Target, a NIPSNAP domain-containing protein: MIHQLRIYEIFEHNKSAFHARFRDHAQRIMRKYGFEIVSMWEANSSQRTEFVYLLTWPDEVTKNAAWAKFMADEEWKEIKRVTSAEHGDLVGSIEDRVLVPTDYSPAFPGSS

Starting nanobody, numbered sequentially: EVQLVESGGGVVQPGGSLRLSCAASGFTISKNILYWYRQAAGIERELIASIFSNGYTFYVDSVKGRFTISRDNSENTMYLQMNSLRAEDTGLYYCASEVKKSEGDEGEGTEYWGQGTLVTVSS

Predicted starting complex, target first:
Amino acid sequence: MIHQLRIYEIFEHNKSAFHARFRDHAQRIMRKYGFEIVSMWEANSSQRTEFVYLLTWPDEVTKNAAWAKFMADEEWKEIKRVTSAEHGDLVGSIEDRVLVPTDYSPAFPGSS
Amino acid sequence: EVQLVESGGGVVQPGGSLRLSCAASGFTISKNILYWYRQAAGIERELIASIFSNGYTFYVDSVKGRFTISRDNSENTMYLQMNSLRAEDTGLYYCASEVKKSEGDEGEGTEYWGQGTLVTVSS
């Protein structure tokens, strides 16, 4: 079991459009391809506003295959195109980290 | 200007091989995810293979073991080696990329497509 931490730079001037797209479309389409989101957060630093989410995967092969399918999904591609045309870029930099739980890490609720 | 240009399509017999090329300009292929799609007549495009910036490759089951995606970063060109071709591999083959402003294989970018190259597998 591995986790994937995603840190998106988002922008105060259009973050409501980002949240609407993620809430109403990205989650649903991700679920279609077996994505499992543990939780989602906003974070603020002195430098930028961030959207942060944590995924869980059985292994890296499953993760890579699911991402390839999600990125190729025609509905998702069209949604990105339309929202970019209407609002400009909703996402800036993206940081991505594969995490392996330590043996002393508490289990997430509902896991065995 | 971002451009993707496919070449290498043609007519082959079943069991034959072809190598497709996708020459890219206006962006660096090694920093972006690249895709091969195919489209049979009257059917939606389907993803068949991807190569990520970190070199990870993905194949759909119907081509796994027969097709190999690769890239030559010095020529800014992606390839698809197609072996053991079958009649159902007939179609228009596209390369595509989601070109990003920052590093990473996942997340947002602008999608660009080539014009396609025709592959016909017939006896």
């Amino acid at each position: 079991m591995i986790h994937q931490l995603r840190i998106y730079e988002i922008f105060e001037h259009n973050k409501s459009a980002f949240h609407a797209r993620f809430r109403d479309h990205a989650q649903r389409i991700m679920r279609k391809y077996g994505f499992e989101i543990v939780s989602m957060w906003e974070a603020n630093s002195s430098q930028r506003t961030e959207f942060v989410y944590l995924l869980t995967w059985p292994d890296e092969v499953t993760k890579n295959a699911a991402w390839a399918k999600f990125m190729a999904d025609e509905e998702w591609k069209e949604i990105k195109r339309v929202t970019s045309a209407e609002h400009g870029d909703l996402v800036g930099s993206i940081e991505d980290r594969v995490l392996v739980p330590t043996d002393y890490s508490p289990a997430f609720p509902g896991s065995s | 200007e971002v451009q993707l240009v496919e070449s290498g399509g043609g007519v082959v017999q079943p069991g034959g091989s072809l190598r497709l090329s996708c020459a890219a300009s206006g962006f660096t292929i090694s920093k972006n995810i690249l895709y091969w799609y195919r489209q049979a007549a009257g059917i939606e495009r389907e993803l068949i293979a991807s190569i990520f910036s970190n070199g990870y490759t993905f194949y759909v089951d119907s081509v796994k073991g027969r097709f190999t995606i690769s890239r030559d970063n010095s020529e800014n060109t992606m390839y698809l080696q197609m072996n053991s071709l079958r009649a159902e591999d007939t179609g228009l083959y596209y390369c595509a990329s989601e070109v990003k402003k920052s590093e990473g294989d996942e997340g947002e970018g602008t999608e660009y497509w080539g014009q396609g190259t025709l592959v016909t597998v017939s006896s």

All structures and outcomes here come from comparing computed predictions, not from measurements.

## Variant 1: F52L

Problem: What does F52L do in the binder's CDR2?

Solution: The modelled interface improves. F52 rests on target A68, while leucine reaches both A68 and N64. The smaller side chain may let its neighbors settle, since binder N54 gains a hydrogen bond to target N64, and binder Y35 one to the target's M71 backbone. This becomes the working design, the basis for each variant until one outranks it.

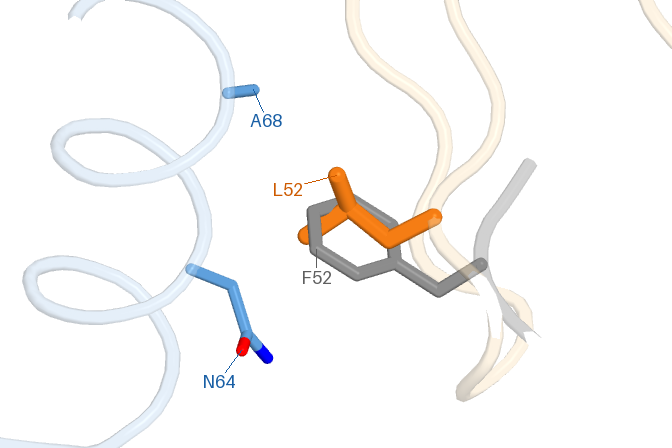
F52L beside target N64 and A68, with the old side chain gray, the new one orange and target residues blue. The close-ups each come from a single predicted structure, whose polar contacts are dashed; only those that persist from model to model count as bonds in the text.

## Variant 2: L52W

Problem: How does L52W fare at the same position?

Solution: The calculation disfavors it. Tryptophan keeps target A68 but trades N64 for W67, and the hydrogen bonds from binder Y35 and N54 disappear. Its bulk probably hinders a close fit, and L52 stays.

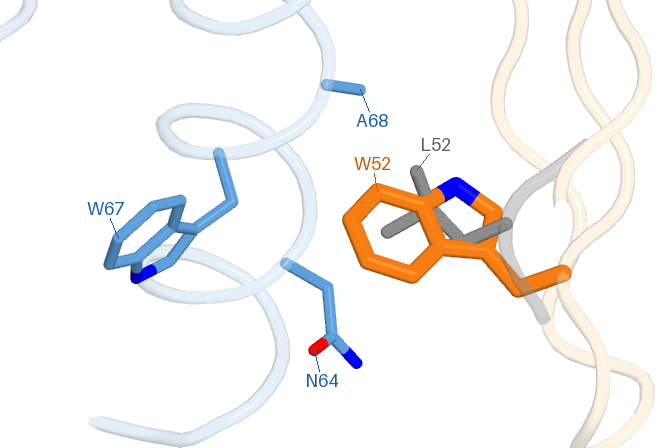
L52W with target N64, W67 and A68.

## Variant 3: N54D, G104L, E111T

Problem: What follows from combining N54D, G104L and E111T?

Solution: The variant is far less likely to bind, by the model, which finds no reliable placement for it. The substitutions replace a hydrogen-bond partner of target N64, a glycine grazing target I94 and a salt-bridge partner of target K77. Their effects cannot be separated here.

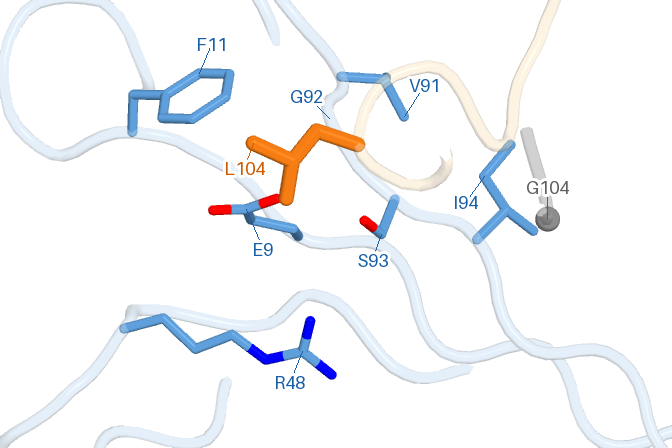
G104L overlaid on the earlier pose, near target E9, F11 and V91 to I94.

## Variant 4: Y56I, E98M, E111K

Problem: How do Y56I, E98M and E111K act together?

Solution: They are predicted to be harmful. The binder docks differently, giving up Y56's packing on target N64, A65 and A68 and the salt bridges to target K80 and K77. Instead, M98 lies on target G92 and S93, and K111 pairs with target E9. The lost acids may help orient the binder.

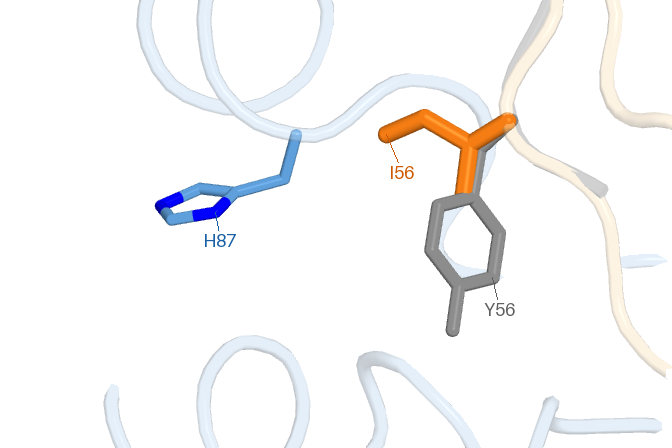
Y56I near target H87, with the old binder overlaid on the new pose.

## Variant 5: N54H, K101N, G107E

Problem: What happens with N54H, K101N and G107E?

Solution: The result is inferior by the score. Histidine preserves the hydrogen bond to target N64, and E107 adds a salt bridge to target R6 and packing on M71 and I94. However, binder position 101 loses its salt bridge to target D89, and binder L47 leaves target A72, which may outweigh the gains.

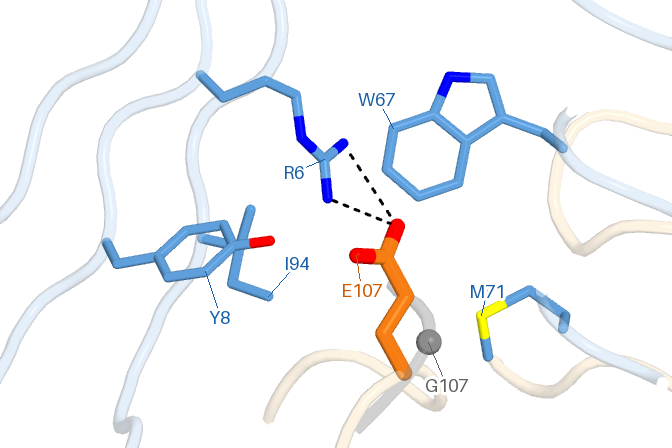
G107E among target R6, Y8, W67, M71 and I94.

## Variant 6: E111D

Problem: What does shortening a CDR3 acid with E111D do?

Solution: It is predicted to be harmless, ranking about level. Aspartate keeps the salt bridge to target K77, though glutamate's packing and binder Y37's hydrogen bond there are lost. A new backbone bond from binder G107 to target G92 may compensate. The working design retains E111.

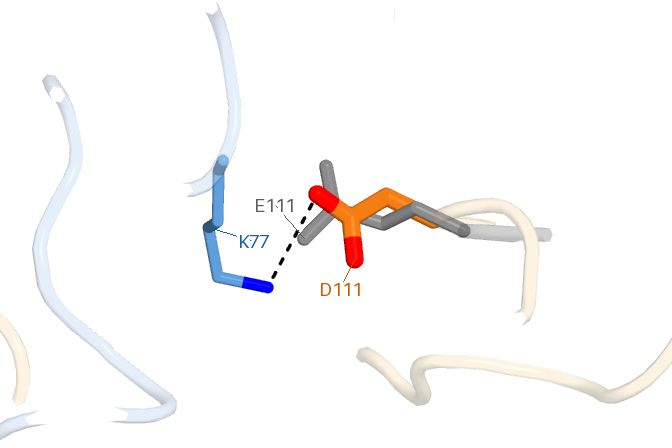
E111D beside target K77.

## Variant 7: I33A

Problem: How does I33A in CDR1 affect the design?

Solution: The modelled interface deteriorates. Isoleucine sits against target M71, which alanine hardly reaches, suggesting that the methionine needs a larger hydrophobic partner.

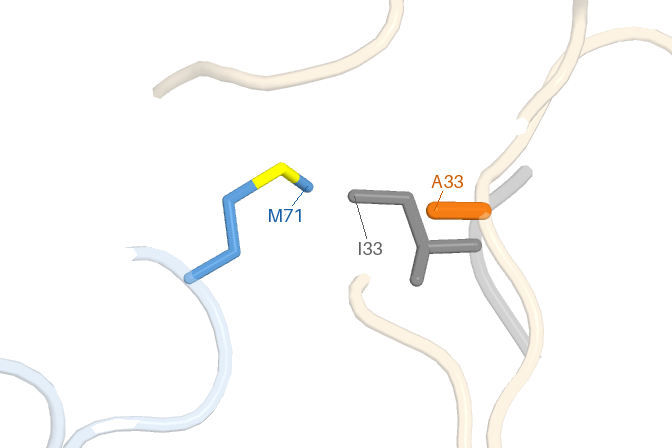
I33A beside target M71.

## Variant 8: N54K

Problem: What is the effect of N54K?

Solution: It is strongly disfavored by the calculation. The hydrogen bond to target N64 gives way to a faint contact with target D96. Lysine seems ill suited to a site that fits a short, neutral amide.

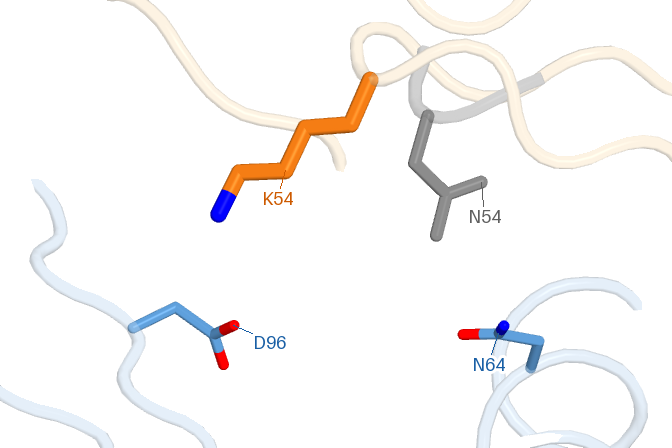
N54K with target N64 and D96.

## Variant 9: Y56H

Problem: What comes of exchanging rings with Y56H?

Solution: By the model, binding becomes much less likely. Tyrosine covers target N64, A65 and A68, and the smaller, more polar histidine may cover them poorly. No dependable pose emerges to check this.

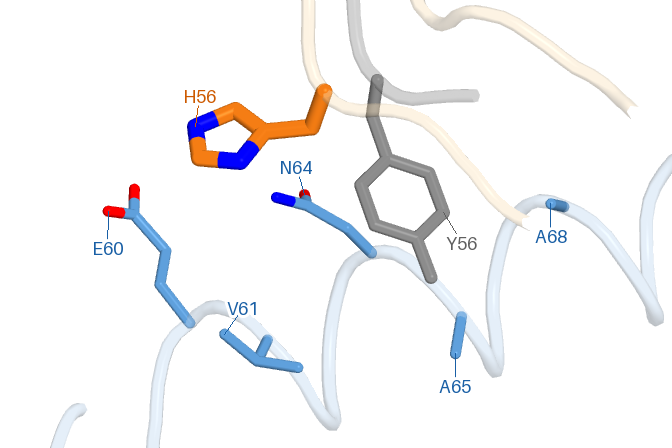
Y56H near target E60, V61, N64, A65 and A68.

## Variant 10: Y56T, F58Y, G107D

Problem: How does the binder respond to Y56T, F58Y and G107D?

Solution: Its modelled interface deteriorates sharply. Of Y56's target partners, threonine keeps only N64; Y58 trades target K69 for A65, and D107 merely brushes target K80. The binder shifts and loses its Y35 and N54 hydrogen bonds, though no single substitution can be blamed.

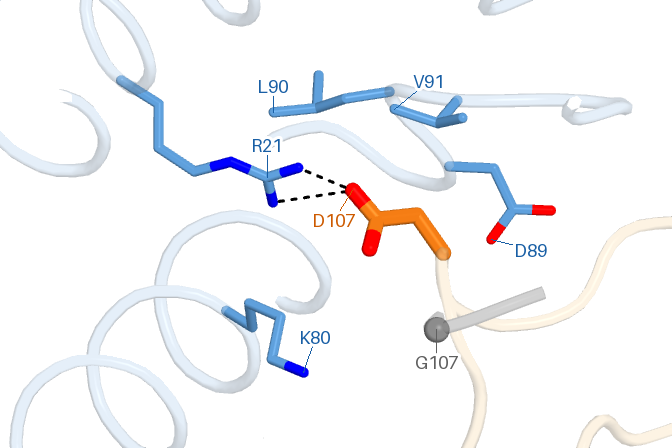
G107D near target R21, K80, D89 and V91, with the old binder overlaid on the new pose.

## Variant 11: F58N

Problem: What does F58N change?

Solution: The design becomes inferior by the score. Phenylalanine spans target A68 and K69, whereas asparagine meets only A68. Reduced coverage of the helix is a plausible cause.

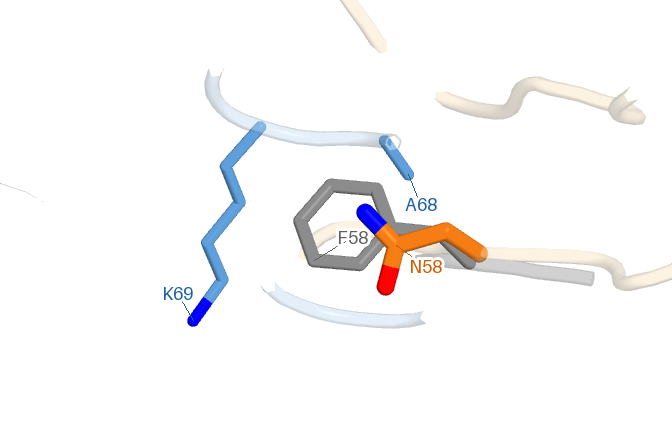
F58N beside target A68 and K69.

## Variant 12: N54D

Problem: How does N54D behave alone?

Solution: It is predicted to be very harmful, leaving the binder without a reliable pose. Aspartate matches asparagine in size but is charged and lacks its hydrogen-bond donor, which target N64 may need. This substitution could by itself account for variant 3.

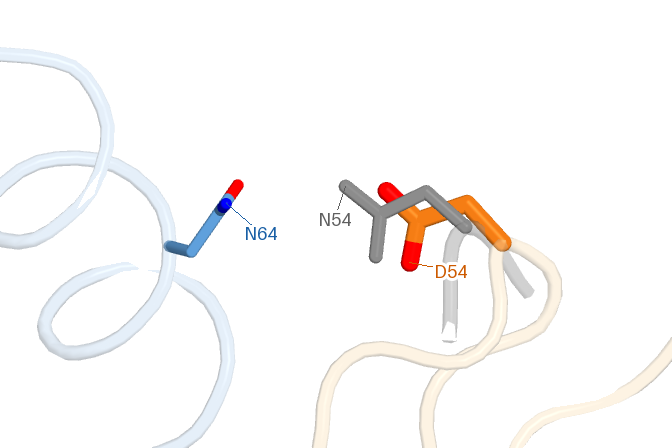
N54D beside target N64.

## Variant 13: N54A

Problem: What about the small, neutral side chain of N54A?

Solution: The calculation heavily disfavors it. Alanine makes no lasting target contact, so the bond to target N64 goes, as does binder Y35's bond to target M71. Removing the amide appears costly even without adding charge.

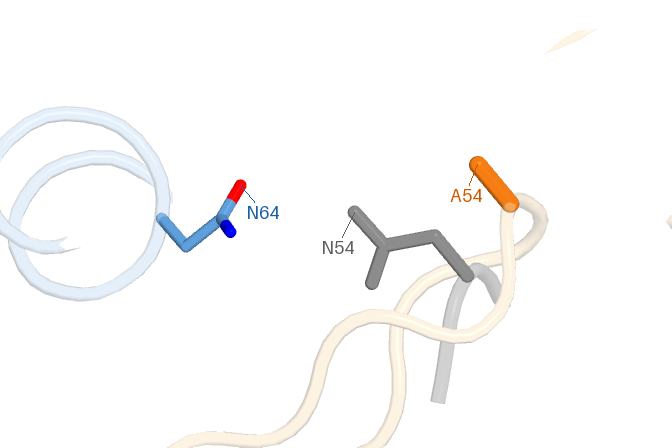
N54A beside target N64.

## Variant 14: G107K

Problem: What happens when G107K adds a side chain to CDR3?

Solution: The variant is far inferior by the score. Glycine skims target M71 and K80; lysine leans on target G92, while binder E108 loses its packing on target V91. A positive charge near target K80, or an altered loop shape, may be responsible.

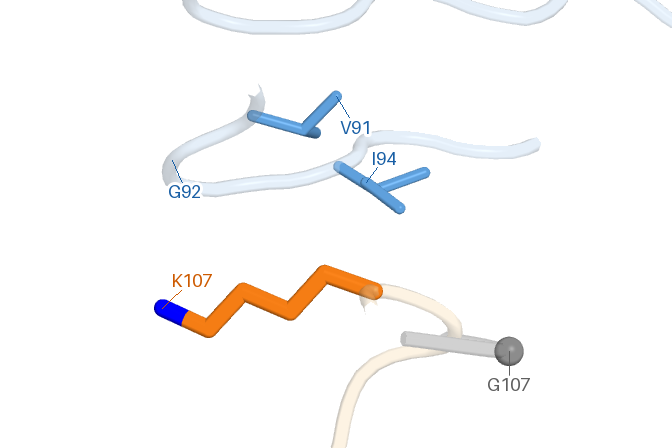
G107K near target V91, G92 and I94, with the old binder overlaid on the new pose.

## Variant 15: E98N

Problem: How does E98N fare?

Solution: It makes binding less likely, by the model. Glutamate forms a salt bridge with target K80, which the shorter, neutral asparagine scarcely meets. Binder I33 also slips off target M71, so the charge pair may steady nearby packing.

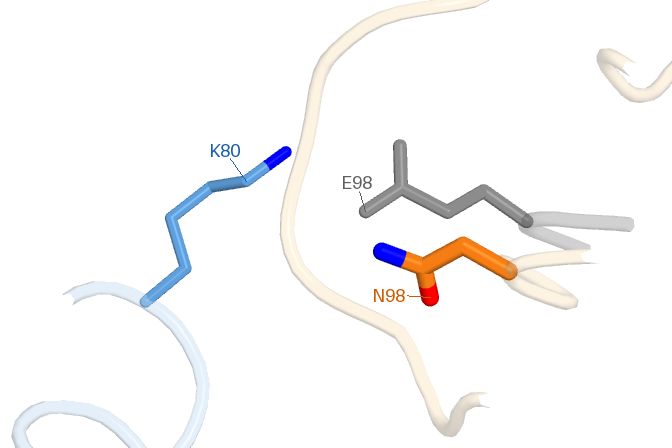
E98N beside target K80.

## Variant 16: D105G

Problem: What does D105G do in CDR3?

Solution: The calculation favors it. Aspartate only grazes target I94, but glycine forms a backbone-to-backbone hydrogen bond with it, and binder E106 gains a backbone bond to target R6 and packing on W67. Glycine's flexibility probably lets the loop lie along the target strand. G105 joins the working design.

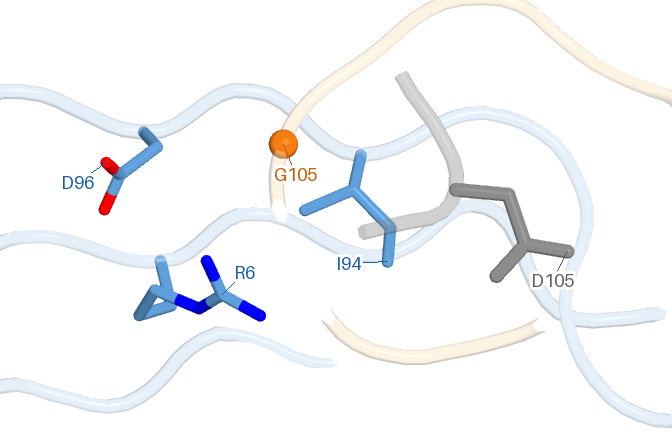
D105G near target R6, I94 and D96, with the old binder overlaid on the new pose.

## Variant 17: S50N, N54I, G104P

Problem: What results from S50N, N54I and G104P?

Solution: The modelled interface deteriorates greatly. N50 gains a hydrogen bond to the target's A68 backbone, but I54 cannot keep the bond to target N64. P104, like glycine, hardly meets target I94, and binder G105's bond there vanishes. Earlier variants make N54I a suspect, though proline may contribute.

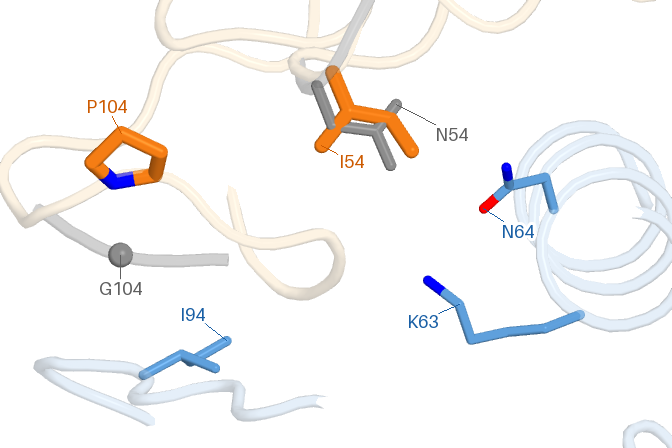
N54I and G104P with target K63, N64 and I94.

## Variant 18: E106P

Problem: How does E106P affect the design?

Solution: It is predicted to be harmful. Proline retains the contacts with target R6 and W67 but not M71, and binder G105 loses its bond to target I94. The rigid ring may restrict the loop's fit.

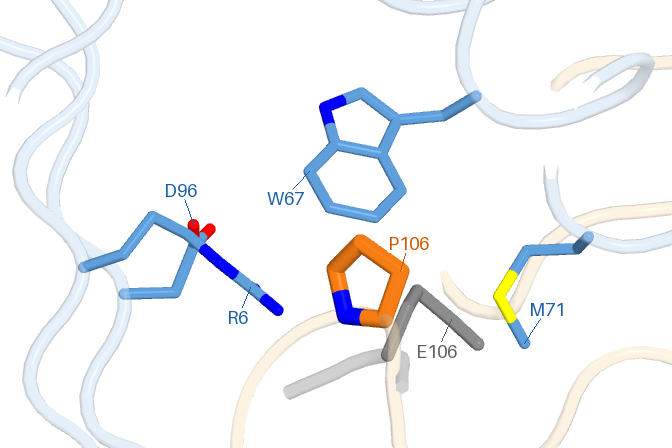
E106P among target R6, W67, M71 and D96.

## Variant 19: I33V, F58E, E103G

Problem: What do I33V, F58E and E103G do together?

Solution: The combination is superior by the score and is carried forward. V33 still meets target M71, E58 keeps target A68 but not K69, and position 103 remains peripheral. Binder K100 now packs against target V91 and I94, K101 exchanges its salt bridge to target D89 for a backbone hydrogen bond, and G105's bond to target I94 is lost. A more flexible CDR3 could explain the gain, but no substitution is tested alone.

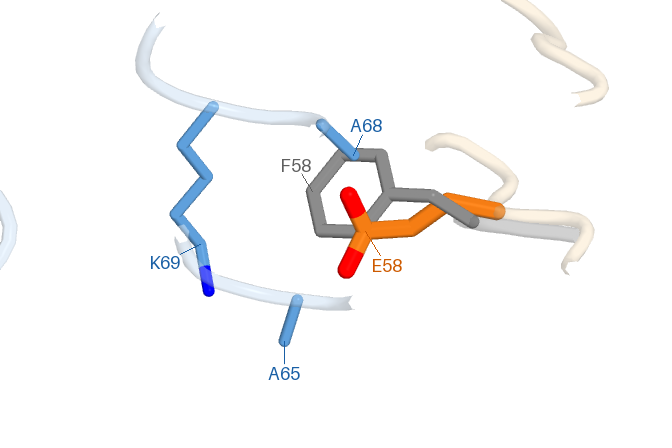
F58E beside target A65, A68 and K69.

## What the predictions favor

The best design carries I33V, F52L, F58E, E103G and D105G, and is far superior to the start by the score.

Final sequence: EVQLVESGGGVVQPGGSLRLSCAASGFTISKNVLYWYRQAAGIERELIASILSNGYTEYVDSVKGRFTISRDNSENTMYLQMNSLRAEDTGLYYCASEVKKSGGGEGEGTEYWGQGTLVTVSS

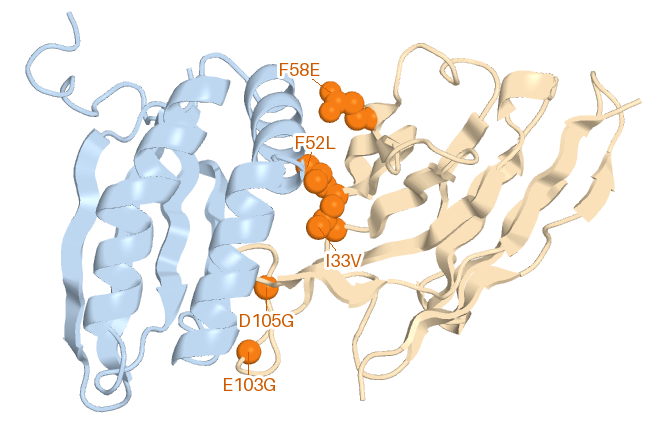
The final complex, with the target pale blue, the binder pale orange and side chains that differ from the start as orange spheres.

Along the target helix from N64 to M71, the predictions favor a close fit: leucine at binder position 52, tyrosine at 56, a branched hydrophobic residue at 33 and a hydrogen bond from Y35. Binder N54, bonded to target N64, is especially sensitive, as every lone replacement tried ranks far lower.

Target K77 and K80 are best matched by acids at binder positions 111 and 98, with either acid tolerated at 111, while binder E108 pairs with target R21. Along target D89 to I94, the predictions favor a glycine-rich CDR3 that makes backbone hydrogen bonds.

By the model, the changes to avoid in the binder are aromatic bulk at 52, loss of the hydrogen bond at 54, smaller residues at 56, alanine at 33, asparagine at 58 or 98, proline at 106 and lysine at 107.